Shaping an antibody against a YdeI/OmpD-associated protein

An aspartate in a tight turn between two helices marked our site, with charged side chains around it and a patch of alanines nearby. It belonged to a YdeI/OmpD-associated family protein from Myxococcota. Every structure and binding outcome here was computed, and none was measured.

The target sequence was: MPGHVRAALDKRDLLEAFRARPRYQQDDYLKWLALAVGEAAKKARLAQFLDELAAGDKFKGEPWSPPPPVARATSPDAG

The starting antibody Fv was: VH: QVQLQESGPGLVAPSQSLSITCTVSGFPLDDSSLNWVRQPPGKGLEWLGMIKSSGDTYYNSALKSRLSISKDNSKSQVFLKMNSLHTDDTARYYCARRYNGMLVYWGQGTTVTVSS VL: DIVLTQSPASLSASVGETVTITCRASGNAGPRLAWYQQKQGKSPQLLVYYTRKVFDGVPSRFSGSGSGTQYSLKINSLQPDDFGSYYCQHEDDGTATFGGGTKLEIK

Co-folded model of the target and the binder:
């Protein structure tokens, strides 16, 4: 993972959300980010990547249903 | 199974320091952001600060001068230290896993009473 | 830092009623605004995030809305389990801020 991508994920608290994606999506996202040509395209793809991880319902613009990758939020007092 | 558990001193005298440990399991602390939140009796939630996966720390600006957050990834522990305690620091202290900016998983909290 | 002001501070309502809780921000708080429920003696639980997205396992009678400086949580058809305290929260990349809370009591 490129250092600037890791830093962007950490800044947005999205590193764990990225690691929870299927491996093919992780690899394809990193390849897609690396293939951007020019600073405007790099910035736009990085922004889209982070927003899609945050929203959790897209993969490179296409609708996607998230798997149950992490135990759902259970507080000790959830009833 | 994601679990967070706070451990603290219970009773502390004013002007002393508070140290609380959050012990975590069921998720990779190396990739996670951990937050501290407190709640005085009968009052609302107050965010204290966080430590990100990188080790970078961020604090509530009103409390920044008194707070220190650190972690030990090998022990799965996050630490909160608060200096110069006042009786208004009496509260239940929570640690919470931050995910996508949200506090999704919470410990049950530990009560700290600051009293003479 | 953004300051969040919730209203009302407390609210009495009956089972079956619909209630709305508001959160006003001192600056643009969207879209990273969330709502938490806290029942007496329990840890908070996430209800709504990203202004309007209902978290997994949360009943659809909860909904969030808003933009800019004004946000709302709506609870349709109140159930006995819905009584407790509610908090809005804004996050930035380096901070999180809670509103003052709204206590929802049975009438």
């Amino acid at each position: 993972m490129p250092g600037h991508v890791r830093a962007a994920l950490d800044k947005r608290d999205l590193l764990e959300a990225f690691r929870a994606r299927p491996r093919y999506q992780q690899d394809d996202y990193l390849k897609w980010l690396a293939l951007a040509v020019g600073e405007a395209a790099k910035k736009a793809r990085l922004a889209q990547f982070l927003d899609e991880l945050a929203a959790g319902d897209k993969f490179k613009g296409e609708p996607w249903s998230p798997p149950p990758p992490v135990a759902r939020a259970t507080s000790p007092d959830a009833g | 199974q994601v679990q967070l558990q706070e451990s603290g001193p219970g009773l502390v005298a004013p002007s002393q320091s508070l140290s609380i440990t959050c012990t975590v399991s069921g998720f990779p602390l190396d990739d996670s952001s951990l937050n501290w939140v407190r709640q005085p009796p009968g009052k609302g939630l107050e965010w204290l600060g966080m430590i990100k996966s990188s080790g970078d720390t961020y604090y509530n600006s009103a409390l920044k001068s008194r707070l220190s957050i650190s972690k030990d990834n090998s022990k799965s522990q996050v630490f909160l230290k608060m200096n110069s305690l006042h009786t208004d620091d009496t509260a239940r202290y929570y640690c919470a896993r931050r995910y996508n900016g949200m506090l999704v998983y919470w410990g049950q909290g530990t009560t700290v009473t600051v009293s003479s | 830092d953004i300051v969040l002001t919730q209203s009302p501070a407390s609210l009495s309502a009956s089972v079956g009623e619909t209630v709305t809780i508001t959160c006003r921000a001192s600056g643009n708080a969207g879209p990273r605004l969330a709502w938490y429920q806290q029942k007496q003696g329990k840890s908070p639980q996430l209800l709504v995030y990203y202004t309007r997205k209902v978290f997994d396992g949360v009943p659809s009678r909860f909904s969030g809305s808003g933009s800019g400086t004004q946000y709302s949580l709506k609870i349709n058809s109140l159930q006995p389990d819905d009584f407790g305290s509610y908090y809005c929260q804004h996050e930035d990349d380096g901070t999180a801020t809670f509103g003052g809370g709204t206590k929802l009591e049975i009438k």

Numbering ran sequentially along each chain, making that aspartate the target's D13. Each candidate was built on the best design so far, the parent, and compared with it.

We began with heavy-chain S32A/K52S and light-chain E91N. S32 had hydrogen-bonded to target E16. K52 had bonded to the backbone of target D10 and K11 and formed a salt bridge with D13, while E91 had held a negative charge near that same aspartate. The candidate was predicted to strengthen binding and became the parent. In a shifted pose, A32 and N91 made no lasting contact, S52 bonded to target D10, and the backbones of heavy-chain G101 and light-chain G94 bonded to target D13 and K11, respectively. Relief of repulsion may have helped, though no mutation was isolated.

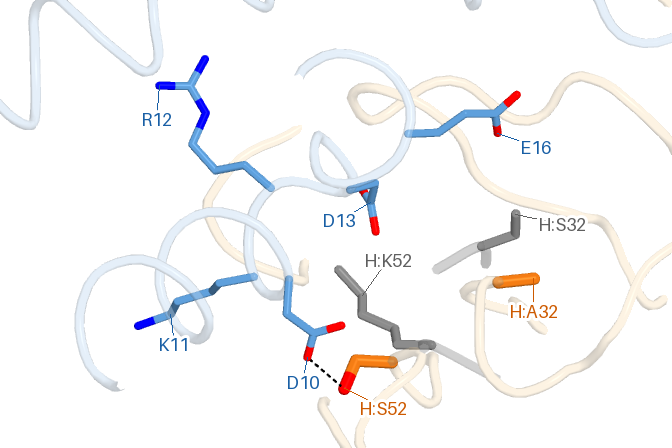
Heavy-chain K52S/S32A near target D10, K11, D13 and E16, with old side chains gray, new ones orange and target residues blue. Here and below, any dashes link polar atoms that lie close in one sampled model; a bond that most other predictions lack is treated as absent in the text.

Heavy-chain R98S replaced an arginine that had lain against target D13 in a salt bridge. Binding was predicted to strengthen, and the mutation was kept. Serine hydrogen-bonded to D13 as the pose moved, while heavy-chain S53 let go of target D10. A compact donor apparently suited this aspartate better than a long, charged one.

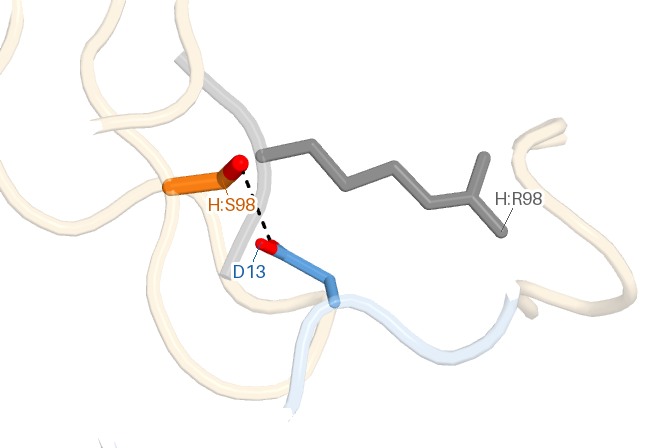
Heavy-chain R98S beside target D13.

Next came heavy-chain S54W/S98N/G101Y. S54 had hydrogen-bonded to target R6 and D10, and both S98 and the G101 backbone to target D13. These mutations were predicted to weaken binding greatly. No reliable pose emerged, so crowding by the larger side chains was only a guess.

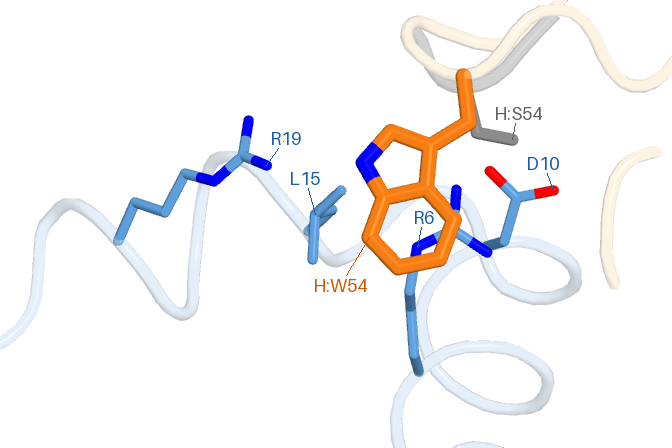
Heavy-chain S54W, overlaid on the parent's pose, near target R6, D10, L15 and R19.

Light-chain R32F removed an arginine that had rested against target R12 despite their like charges. The prediction was much weaker binding, with no dependable structure to explain it. Evidently an apparent charge conflict did not make a residue dispensable.

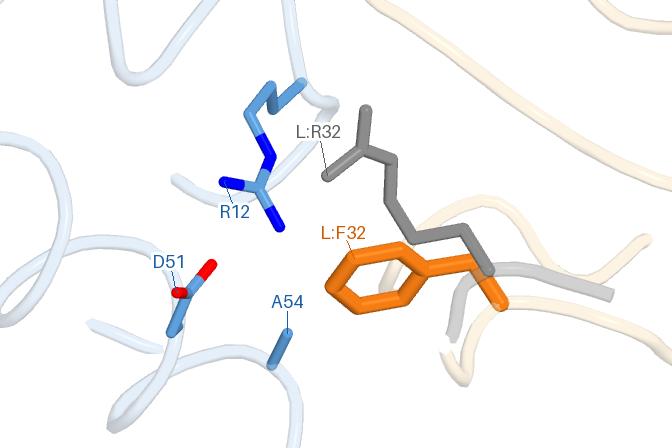
Light-chain R32F near target R12, D51 and A54.

Heavy-chain Y58L/Y99R changed two tyrosines. Y58 had bonded to target D10 and leaned on K11, and Y99 had covered target E16 and A17. The pair was predicted to weaken binding sharply. R99 formed a salt bridge with E16 but left A17, and L58 held no consistent contact. The new charge pair probably could not repay the lost tyrosine contacts.

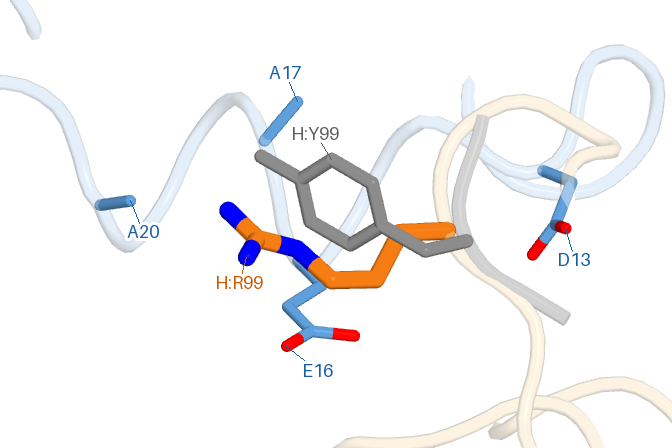
Heavy-chain Y99R near target D13, E16, A17 and A20.

Another candidate joined heavy-chain M50F to light-chain R32L/Y50D. M50 had grazed target D13, R32 had met target R12, and Y50 had lain over target A54 and A55. Predicted binding weakened greatly. The replacements made only glancing contacts, and although light-chain D93 gained a salt bridge to target K11, other contacts with target A17, A54 and D57 disappeared. Uncovering the alanines plausibly contributed.

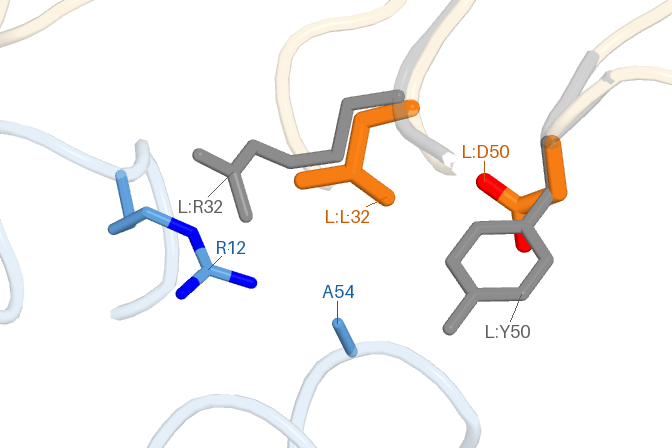
Light-chain Y50D/R32L near target R12 and A54, with the parent overlaid on the new pose.

Heavy-chain Y58E changed only the tyrosine that touched target D10 and K11. It was predicted to weaken binding severely. The pose moved, and glutamate found no stable partner. As with leucine, the ring and hydroxyl were gone, suggesting that their packing and hydrogen bonding mattered.

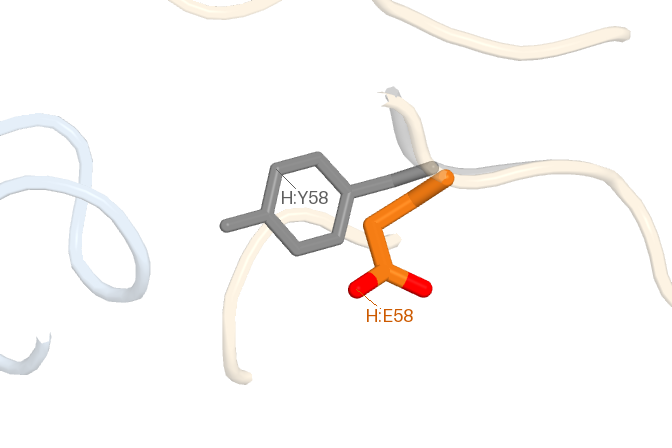
Heavy-chain Y58E, with the parent overlaid on the new pose and no target residue near enough to draw.

In light-chain F55A/D93I, the phenylalanine had made no regular contact and the aspartate had only brushed target K11. This candidate was predicted to strengthen binding and took over as parent. A55 stayed out of contact, while I93 nestled against target K11 and R12. Light-chain R32 now bonded to the target's R12 backbone and touched A54, though light-chain K53 lost its salt bridge to target D57. Lysine and arginine have long hydrocarbon stems, which may have suited isoleucine, but neither mutation was tested alone.

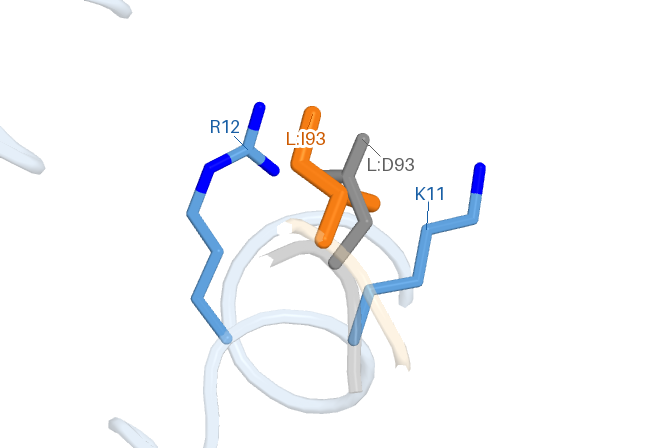
Light-chain D93I near target K11 and R12, with the parent overlaid on the new pose.

Heavy-chain S52D/D56L/R97K followed. S52 had bonded to target D10, D56 had sat near that same acid, and R97 had paired with target E16. A large weakening of binding was predicted. K97 kept the salt bridge, but L56 was disengaged, D52 scarcely reached D10, and heavy-chain S54 and Y58 lost their bonds to it in a shifted pose. Swapping a donor for an acid may have disrupted that network.

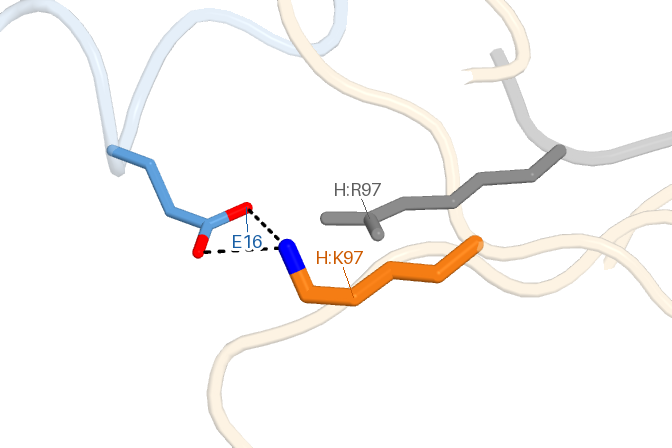
Heavy-chain R97K beside target E16.

Heavy-chain D31S came with light-chain K53R. D31 had skimmed target E16, and K53 had bonded to the backbone of target A55. Together they were predicted to strengthen binding, and both were carried forward. The pose adjusted, with S31 still skimming E16 and R53 keeping the backbone bond while adding a salt bridge to target D57. Either arginine's reach or the removal of an acid near E16 could have helped.

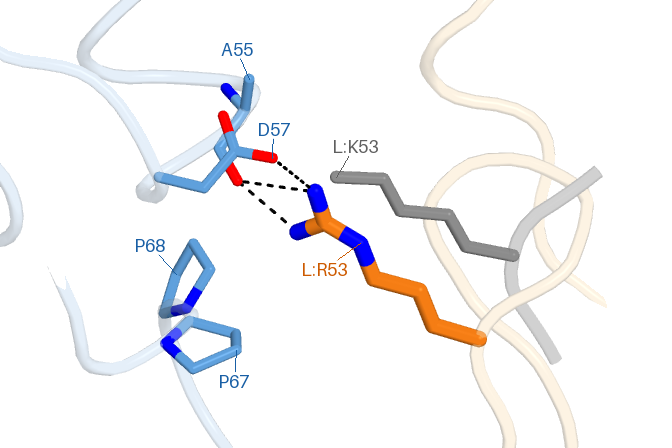
Light-chain K53R near target A55, D57, P67 and P68.

Heavy-chain S98G removed the hydroxyl that bonded to target D13. Binding was predicted to weaken substantially. Glycine hardly touched D13, and as the pose shifted, heavy-chain Y58 lost target D10 and light-chain R32 lost the target's R12 backbone. Smallness alone, it seemed, had not been serine's advantage over arginine.

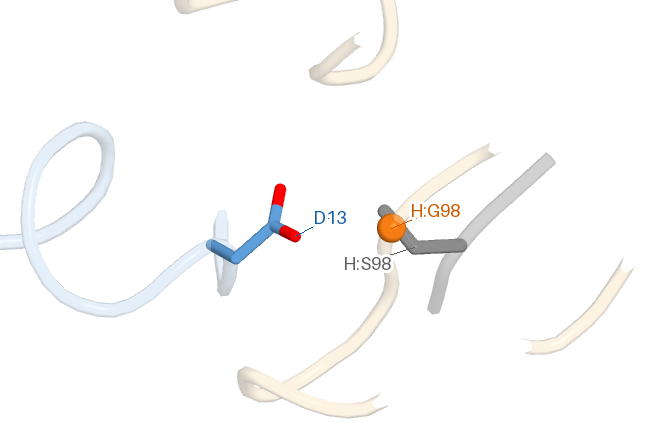
Heavy-chain S98G beside target D13.

Heavy-chain D56S replaced the acid lying close to target D10. Predicted binding was essentially unchanged, so the parent stayed. Serine turned a like-charge encounter into a hydrogen bond with D10, and the contacts did not explain why that brought no gain.

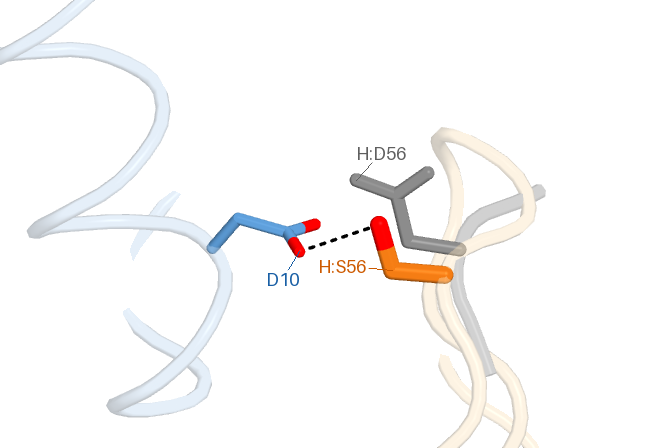
Heavy-chain D56S beside target D10.

Then came heavy-chain S31R/S33K/N100Y. S31 had brushed target E16, and S33 had bonded to target D13. N100 had fitted against target L14 and A54, bonding to the backbones of D13 and A54. The combination was predicted to weaken binding drastically and gave no trustworthy pose. The bigger side chains may simply have lacked room.

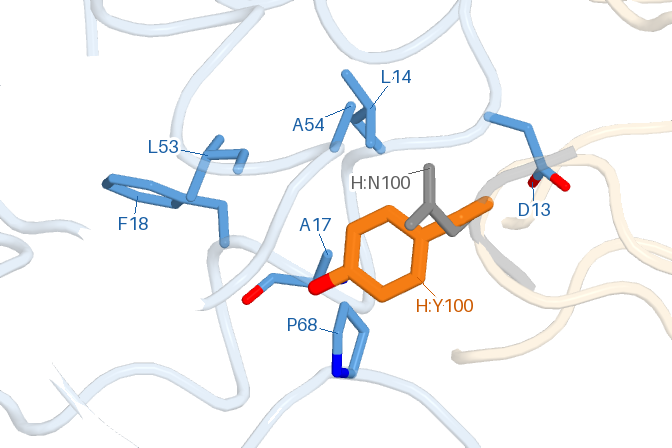
Heavy-chain N100Y, overlaid on the parent's pose, near target D13, L14, A17 and A54.

Light-chain R32F returned, now replacing an arginine that bonded to the target's R12 backbone and rested on A54. It was again predicted to weaken binding greatly. The pose was unresolved, but phenylalanine's inability to donate a side-chain hydrogen bond offered a possible reason.

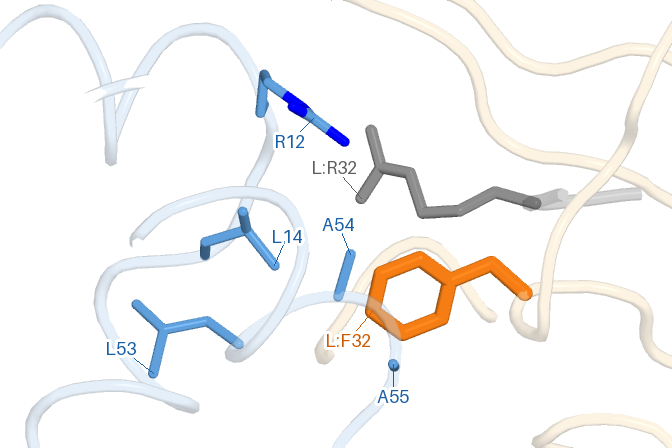
Light-chain R32F near target R12, L14, A54 and A55.

Heavy-chain N100A with light-chain R32F changed two residues that had both touched target A54 and bonded to the target's backbone. Far weaker binding was predicted. A100 retained only its backbone bond to target D13, F32 lay against target D51 and A54, and light-chain Y50 slipped off A54. Packing apparently could not replace the polar contacts.

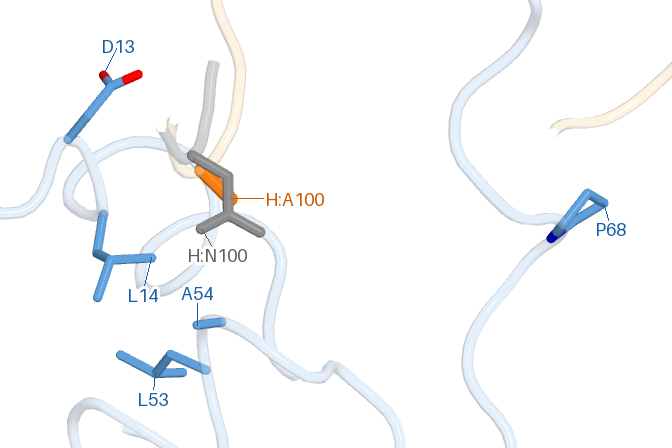
Heavy-chain N100A near target D13, L14, L53 and A54.

Heavy-chain Y58N was also paired with light-chain R32F. The tyrosine had engaged target D10 and K11, and the arginine target R12 and A54. This was predicted to weaken binding severely, and no convincing pose was found. Since R32F alone had done likewise, the asparagine's share was unclear.

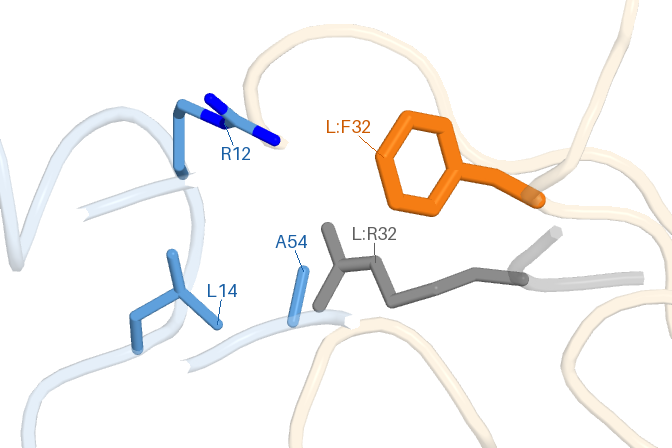
Light-chain R32F near target R12, L14 and A54.

Heavy-chain N100A was then combined with light-chain R32F/R53K. N100 and R32 had both met target A54, while R53 had held target A55 and D57. Binding was predicted to weaken by a wide margin. K53 preserved those contacts and F32 touched target R12, D51 and A54, but A100 kept only its backbone bond to target D13. The loss probably came from the two mutations already tried together.

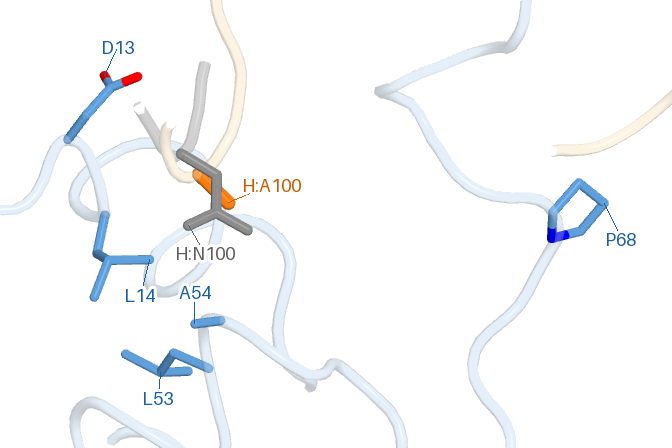
Heavy-chain N100A among target D13, L14, A54 and P68.

The best design therefore carried heavy-chain D31S/S32A/K52S/R98S and light-chain K53R/F55A/E91N/D93I. Its interface was modelled with confidence, and it was predicted to bind far more strongly than the start.

Its sequence was: VH: QVQLQESGPGLVAPSQSLSITCTVSGFPLDSASLNWVRQPPGKGLEWLGMISSSGDTYYNSALKSRLSISKDNSKSQVFLKMNSLHTDDTARYYCARSYNGMLVYWGQGTTVTVSS VL: DIVLTQSPASLSASVGETVTITCRASGNAGPRLAWYQQKQGKSPQLLVYYTRRVADGVPSRFSGSGSGTQYSLKINSLQPDDFGSYYCQHNDIGTATFGGGTKLEIK

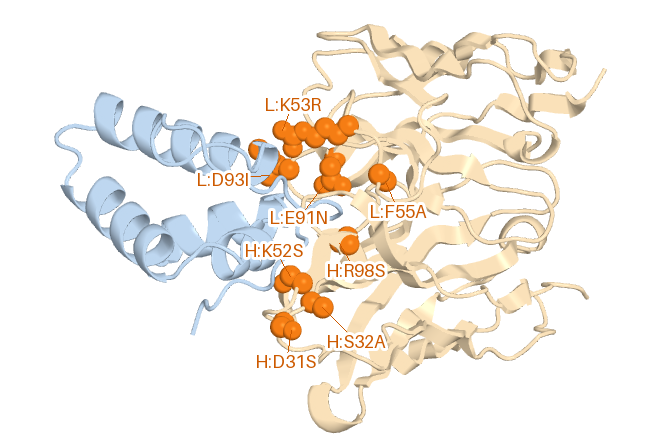
The final complex, with the target pale blue, the antibody pale orange and the mutated side chains as orange spheres.

So what did this target want? The predictions favored neutral hydrogen-bond donors around its aspartates: heavy-chain S33, S98 and the G101 backbone at target D13, and heavy-chain S52, S54 and Y58 at target D10. Salt bridges suited other acids, with heavy-chain R97 at target E16 and light-chain R53 at target D57. Heavy-chain N100 and light-chain R32 supplied polar side chains that reached the target's backbone. The favored packing put heavy-chain Y99 over target A17, light-chain Y50 over target A54 and A55, and light-chain I93 against target K11 and R12.

The predictions argued most directly against losing the heavy-chain S98 hydroxyl, replacing heavy-chain Y58, or putting phenylalanine at light-chain position 32. More tentatively, because those mutations came in groups, they discouraged adding bulk or negative charge among the small donors facing the target's D10 and D13.